# Redesigning a nanobody against a DUF4258 protein

The target is a DUF4258 domain-containing protein, and its sequence here may cover just one domain.

Target sequence: MNIDEIRRSIQQGSYTISFTHTEKLRRRKIELAVIEEAVSNGQIIESYPDDPRGPSCLILGFTNTKRPIHVVCGHLGRDHILIITAYEPDREEWESDWKTRKGKKQP

The site spans a basic helical patch (Lys24, Arg27, Arg28), strands bearing Tyr48, Val72, Thr85 and Tyr87, and loops that include Asp50 through Arg53.

Starting nanobody: EVQLVESGGGLVQPGRSLTLSCAASGFNDDDDAWGWYRQAPGKQRELVAAIDDVIIKYADSVKGRFTISRDNAKNSIYLQMNSLRPEDTALYYCAARIPPHGRTYWGQGTQVTVSS

Folding the sequences together gives this model.
Amino acid sequence: MNIDEIRRSIQQGSYTISFTHTEKLRRRKIELAVIEEAVSNGQIIESYPDDPRGPSCLILGFTNTKRPIHVVCGHLGRDHILIITAYEPDREEWESDWKTRKGKKQP
Amino acid sequence: EVQLVESGGGLVQPGRSLTLSCAASGFNDDDDAWGWYRQAPGKQRELVAAIDDVIIKYADSVKGRFTISRDNAKNSIYLQMNSLRPEDTALYYCAARIPPHGRTYWGQGTQVTVSS
């Protein structure tokens, strides 16, 4: 997956967020605008080519208040992005750069 | 801790049906996708079916015969296997992807044997 293609899809509205994940995002206080902001300045930090749904990736981005946001994206069709989930990374799971996993790595 | 437990495997004759079940425990908010995989002796493990709340996907070899389904209240997925053939013989694994964990969780497998 290519970050420029993901950003283009977000800008064009060619994306879907699953209903199940909408409630999780509300509990995490992560609104749609936060996801869009994080993707707009974010970079792909992990790739998951063997996701059962098809290839997906992890994006690290930041809010304008420097809050780190992880967004997991896959494809839904040819040029449509599936926003799988989003969360603020846990310091116990991630190093200070928010892109290096603490302990054992599992791509 | 996430644990997946498969059940429902067995020995059946060609043309018959089986239902596999997979129950999860230690489940958290971040899970999203489930899958059934199978591995026959001497072959690589292959995806049979995958499900989340947007996508259902099947391997070509099982389309029209197998159906994956999900029961969120029971934290379970199922694989309904109809019109079984000898080539469906394999060890069947349940898998779940939890994106924040960066890993796929696997069950121990349940054997399905299709033979006369």

Structures and binding changes alike are computed predictions, not measurements. Each candidate is built on the running best, initially this nanobody, and numbering is sequential along each chain rather than by antibody convention.

## Candidate 1: P99L/H101R

It would seem that P99L/H101R, in CDR3, lowers predicted affinity. Beforehand, binder Pro99 rests against the target's Val72 and Thr85, while binder His101 grazes target Arg101. The variant cannot be placed reliably, so contacts cannot explain the loss. The starting design stays.

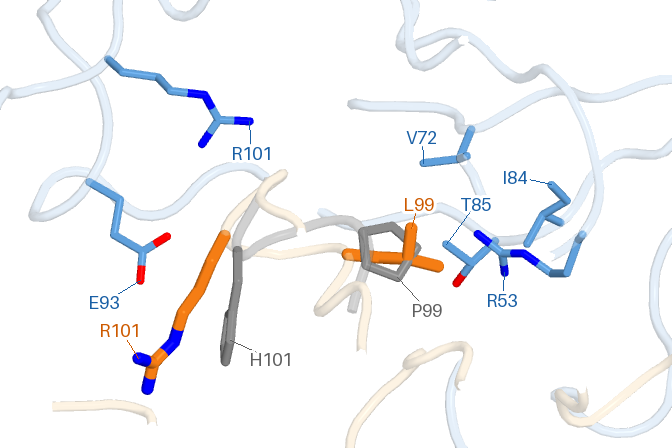
P99L/H101R near target Val72, Thr85 and Arg101, with old side chains gray, new ones orange and target residues blue. Each close-up shows one of several predicted models, with close polar atoms joined by dashes; the description keeps to bonds found in a majority of the models.

## Candidate 2: R97F/P99L

The predicted interface for R97F/P99L is likely better than that of the running best. In CDR3, Phe97 keeps the old arginine's contacts with target Tyr48 and Asp51 but drops Pro52. Leu99 keeps target Val72 and trades Thr85 for Tyr48. Two hydrophobic side chains now meet that tyrosine, plausibly covering its ring better.

Binder Thr104 gains a hydrogen bond to the backbone of target Asp50, although binder Asp53 loses hydrogen bonds and Pro100 leaves target Tyr87. Both substitutions carry forward.

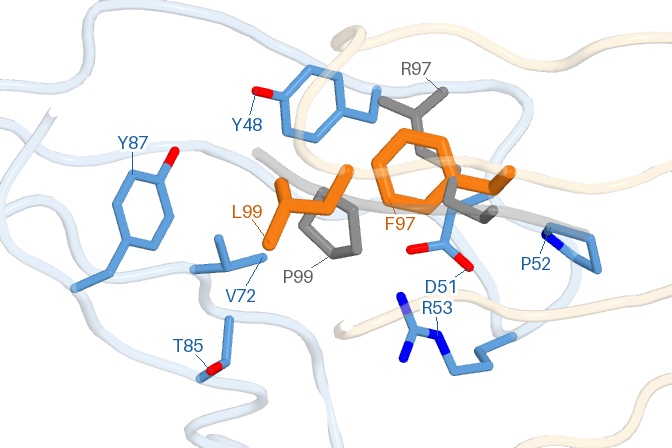
R97F/P99L beside target Tyr48, Asp51 and Val72.

## Candidate 3: D52N/G102I

When D52N/G102I is introduced, the modelled complex is far weaker, and the pair is dropped. Asp52 in CDR2 forms a salt bridge with target Arg53, which neutral asparagine cannot reproduce. Gly102 in CDR3 skims target Glu46, Tyr48 and Arg101, where isoleucine may not fit. No dependable pose emerges, and either substitution could be responsible.

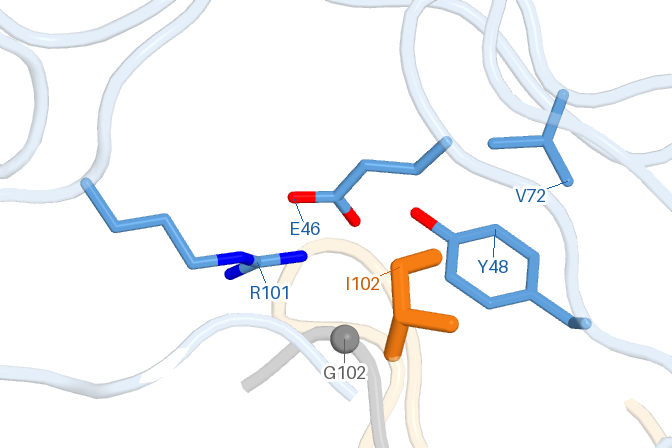
G102I near target Glu46, Tyr48 and Arg101.

## Candidate 4: A33W/I55W

A33W/I55W appears to leave predicted affinity much lower and is discarded. Ala33 in CDR1 and Ile55 in CDR2 both lie against target Arg53. Two tryptophans may overcrowd that spot, though the variant yields no trustworthy structure to check.

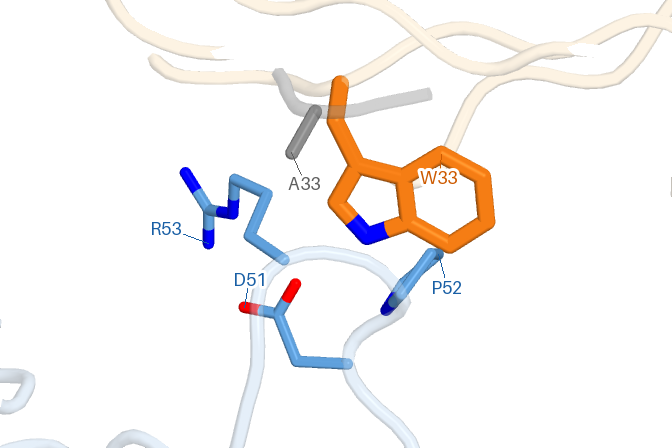
A33W beside target Asp51, Pro52 and Arg53.

## Candidate 5: F97V

The computed interface for F97V is likely far worse than that of the running best. In CDR3, Phe97 leans on target Tyr48 and Asp51, whereas the valine variant has no convincing placement. Hydrophobicity alone seems insufficient, and the ring's reach or flat face probably matters. Phe97 stays.

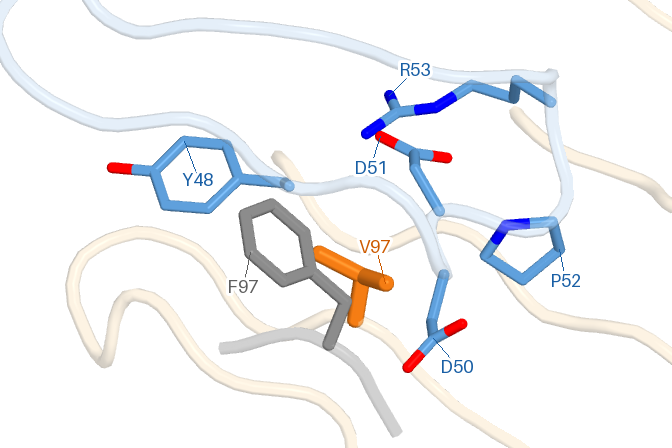
F97V near target Tyr48, Asp51 and Pro52.

## Candidate 6: D53E

With D53E, the predicted complex is about as tight as before. Asp53 in CDR2 sits against target Thr20, while the longer glutamate only brushes Thr20 and Lys24. This suggests that the acid's exact length matters little. Asp53 is retained.

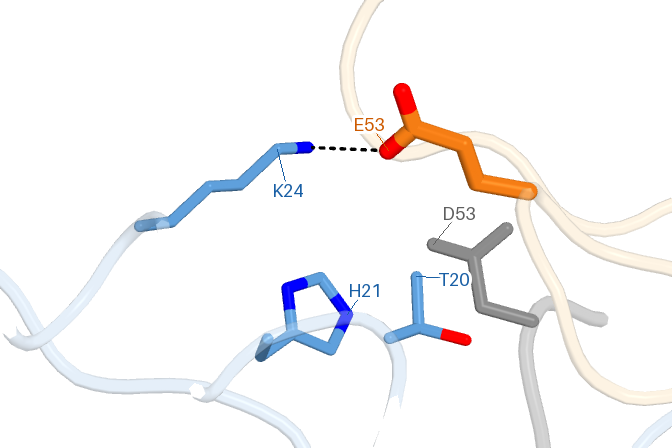
D53E beside target Thr20, His21 and Lys24.

## Candidate 7: D30G/D31S

It would seem that D30G/D31S, in CDR1, leaves predicted affinity roughly where it was. Position 30 grazes target Lys24 before and after. Binder Asp31 forms salt bridges with target Lys24 and Arg28, hydrogen-bonds to His21 and touches Thr85, but Ser31 holds no lasting contact.

Binder Ala33 picks up target Pro52, yet the contacts do not really explain why so large a loss is tolerated. Neither substitution is kept.

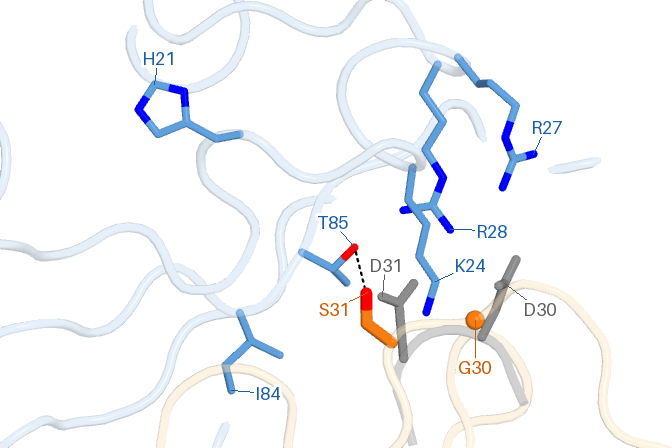
D30G/D31S near target His21, Lys24, Arg28 and Thr85.

## Candidate 8: H101R

The modelled interface for H101R likely improves on the running best, and the substitution carries forward. In CDR3, His101 only skims target Arg101, while the binder's new arginine makes a backbone hydrogen bond to it. Binder Asp30 gains a backbone hydrogen bond to target Lys24, and binder Ala33 and Pro100 meet target Pro52 and Tyr87, respectively. Binder Thr104 loses its hydrogen bond.

Since two arginines offer no charge attraction, the benefit may come from how the loop settles. This design also differs from candidate 1 only by R97F, which isolates the phenylalanine's value in this setting.

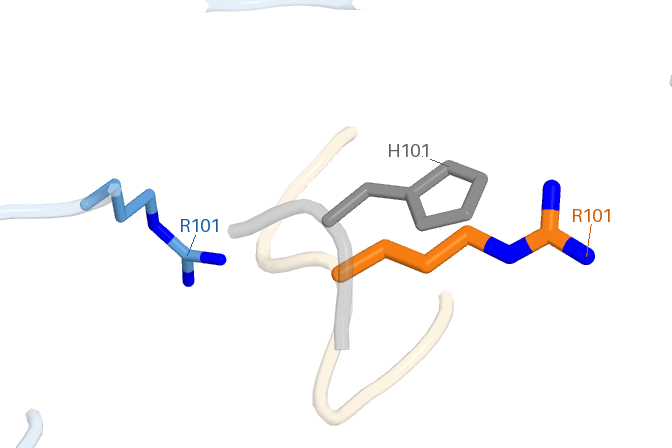
Binder H101R beside the target's own Arg101.

## Candidate 9: D31I/W34M

When D31I/W34M enters CDR1, the predicted complex is weaker. Ile31 keeps none of the aspartate's contacts with target His21, Lys24, Arg28 and Thr85, and position 34 only brushes target Pro52 either way.

Binder Asp30 swaps its backbone bond to target Lys24 for a salt bridge, and Thr104 regains target Asp50, while binder Pro100 and Arg101 lose contacts. A greasy side chain may suit the basic patch poorly, but the two effects are not separated here. Both substitutions are dropped.

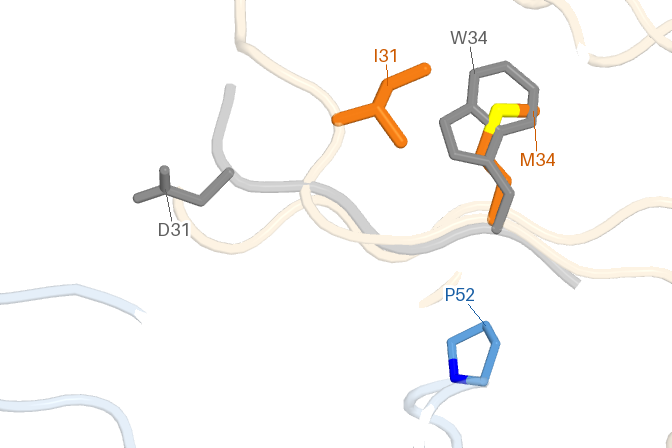
D31I/W34M with target Pro52, the old binder laid onto the new pose.

## Candidate 10: D31I/T104L

D31I/T104L seems to lower computed affinity and is set aside. In CDR1, Ile31 again forfeits the salt bridges to target Lys24 and Arg28, while binder Asp30 switches to a salt bridge with Lys24. In CDR3, Leu104 settles against target Asp50 and Pro52, where threonine only grazes Asp50. That added packing apparently cannot compensate.

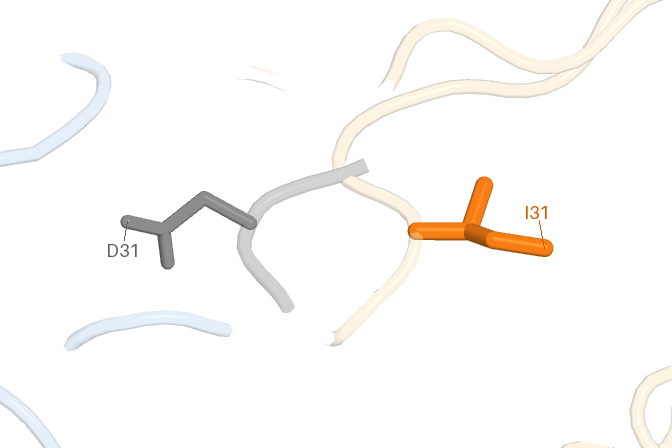
D31I, with the old binder superimposed on the new pose.

## Candidate 11: W34F/P100M

The predicted interface for W34F/P100M is likely better than that of the running best. In CDR1, Phe34 stays at the fringe of target Pro52, like the tryptophan. In CDR3, Met100 keeps the proline's backbone hydrogen bond to target Arg101 but lies against Glu93 instead of Tyr87.

New salt bridges join binder Asp30 to target Arg27 and binder Asp53 to target Lys24. Framework Tyr37 replaces Ala33 against target Pro52, binder Ile55 leaves target Arg53, and binder Arg101 loses its backbone bond. The nanobody may be seating itself differently, though neither substitution can take sole credit. Both carry forward.

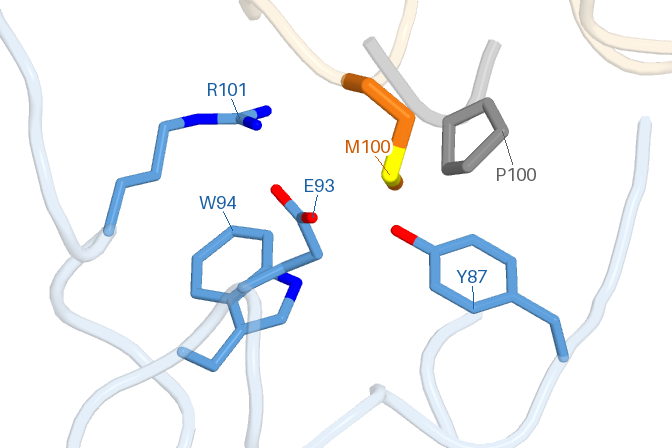
P100M among target Tyr87, Glu93, Trp94 and Arg101.

## Candidate 12: D31L

With D31L in CDR1, the modelled complex is far weaker. Leucine finds no stable partner, giving up salt bridges to target Lys24 and Arg28 and a hydrogen bond to Thr85. Binder Asp30 and Asp53 lose their salt bridges too, suggesting a disturbance across the basic patch. Asp31 stays.

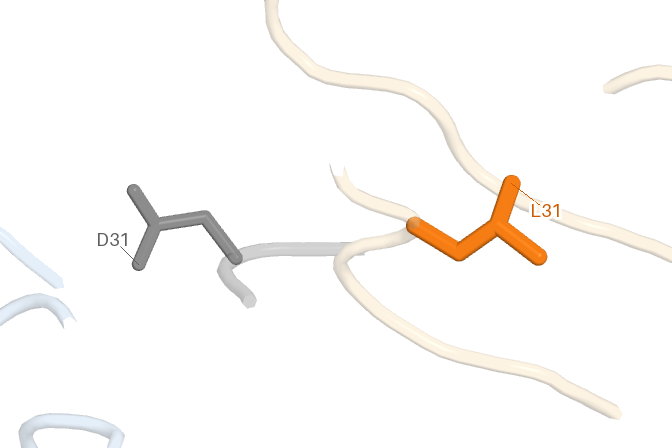
D31L, with the old binder overlaid on the new pose.

## Candidate 13: I55V

It would seem that I55V leaves predicted affinity far lower. Ile55 in CDR2 touches target Ser18, but valine makes no persistent contact, and binder Val54 loses Ser18 as well. Isoleucine's extra carbon may help seat this edge of the loop, although the drop is large for so modest a contact change. Ile55 is retained.

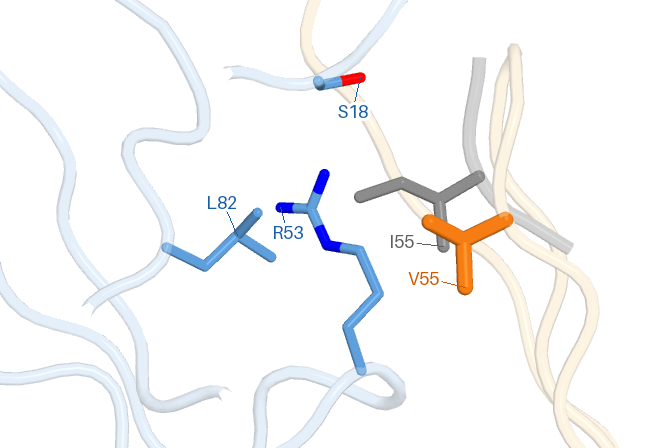
I55V near target Ser18, Arg53 and Leu82.

## Candidate 14: D31I

The computed interface for D31I alone is likely worse than that of the running best, so Asp31 stays. This CDR1 position loses target Lys24, Arg28 and Thr85. The salt bridges from binder Asp30 and Asp53 also disappear, although Ala33 regains target Pro52.

Because serine is tolerated alongside D30G in an earlier design, lost charge may not be the whole story. Hydrophobic bulk beside a charged patch is a plausible further cost.

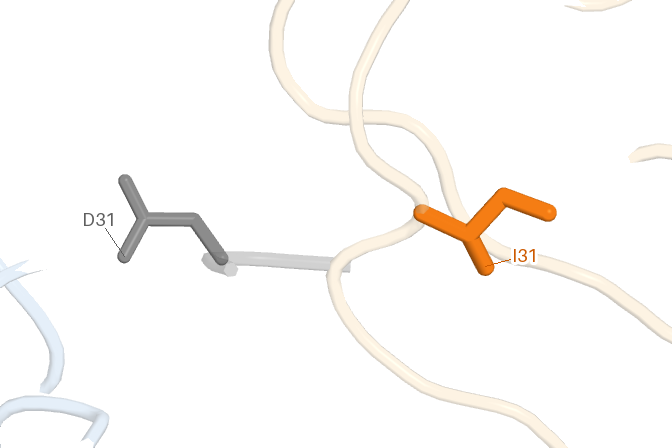
D31I, with the old binder aligned to the new pose.

## Candidate 15: V54Y/R101S

When V54Y/R101S is introduced, the predicted complex is much weaker. In CDR2, Tyr54 keeps the valine's contact with target Ser18 and adds Thr20. Position 101 in CDR3 only skims target Arg101 before and after.

Binder Asp30 trades its Arg27 salt bridge and Lys24 backbone bond for a salt bridge to target Lys24, which binder Asp53 loses. The larger ring may displace this network, but serine could also contribute. Neither is kept.

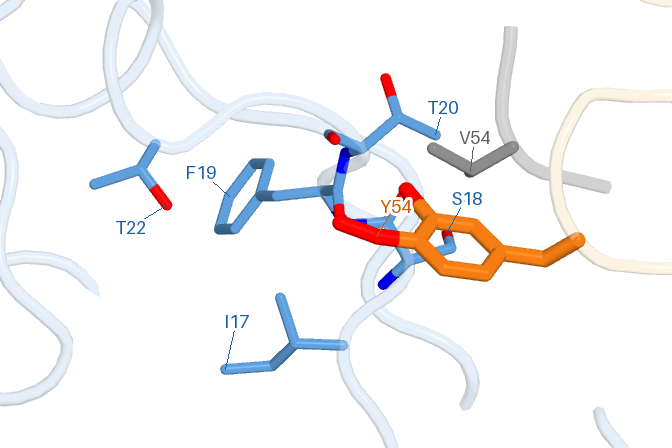
V54Y beside target Ser18, Phe19 and Thr20.

## Candidate 16: D53G/T104I

D53G/T104I appears to leave modelled affinity far lower and is discarded. Gly53 in CDR2 loses the salt bridge to target Lys24 and merely brushes Thr20. Ile104 in CDR3 contacts target Asp50 and Pro52 but lacks the threonine's hydrogen bond to the Asp50 backbone.

Binder Asp31, Ala33 and Ile55 gain contacts at target Pro52 or Arg53, while binder Asp30 and Tyr37 lose interactions. Each substitution removes a polar link, so either may be costly.

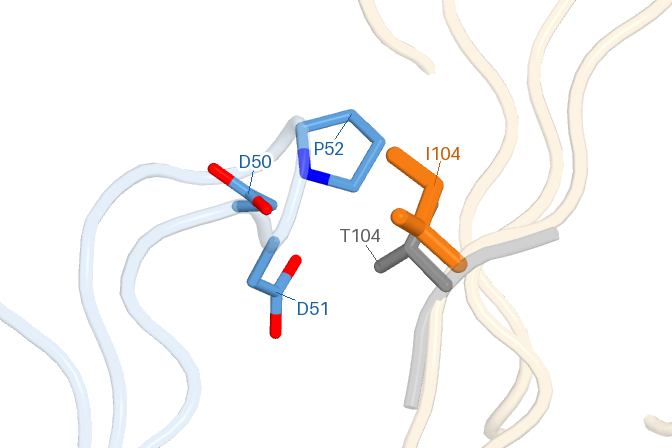
T104I near target Asp50, Asp51 and Pro52.

## The design with W34F/R97F/P99L/P100M/H101R

Candidate 11 is the overall best. Its interface is confidently modelled, and its predicted binding is far better than that of the starting nanobody.

Final sequence: EVQLVESGGGLVQPGRSLTLSCAASGFNDDDDAFGWYRQAPGKQRELVAAIDDVIIKYADSVKGRFTISRDNAKNSIYLQMNSLRPEDTALYYCAAFILMRGRTYWGQGTQVTVSS

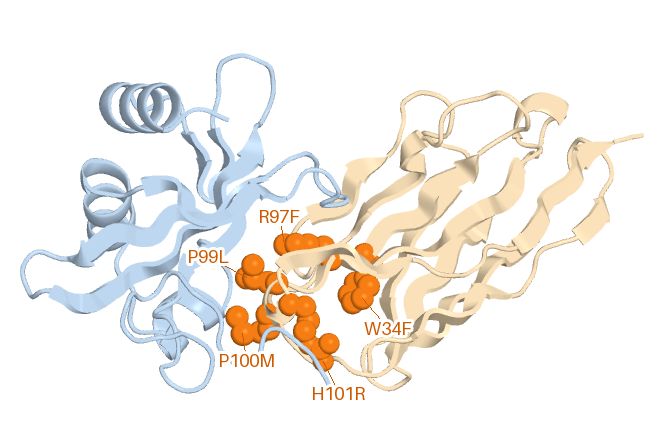
The whole final complex, with the target pale blue, the binder pale orange and side chains that differ from the start as orange spheres.

## What this target wants from a binder

The predictions favor a hydrophobic CDR3 over the target's strands, with an aromatic Phe97 against target Tyr48 and Leu99 spanning target Tyr48, Val72 and Tyr87. Arginine is preferred to histidine at binder position 101 once those two are in place. Met100 and Phe34 are supported only as a pair.

Toward the target's Lys24, Arg27 and Arg28, the favored design presents acids at positions 30, 31 and 53, although D53E and D30G/D31S are tolerated in an earlier design. Binder Asp52 pairs with target Arg53 and binder Thr104 bonds to the backbone of target Asp50, but neither position is tested alone. Binder Ile55 supplies the reach to target Ser18.

The predictions argue against isoleucine or leucine at position 31 and against shrinking Phe97 or Ile55 to valine. Paired substitutions also suggest caution with large aromatics at positions 33, 54 and 55, and with trading polar links for extra packing.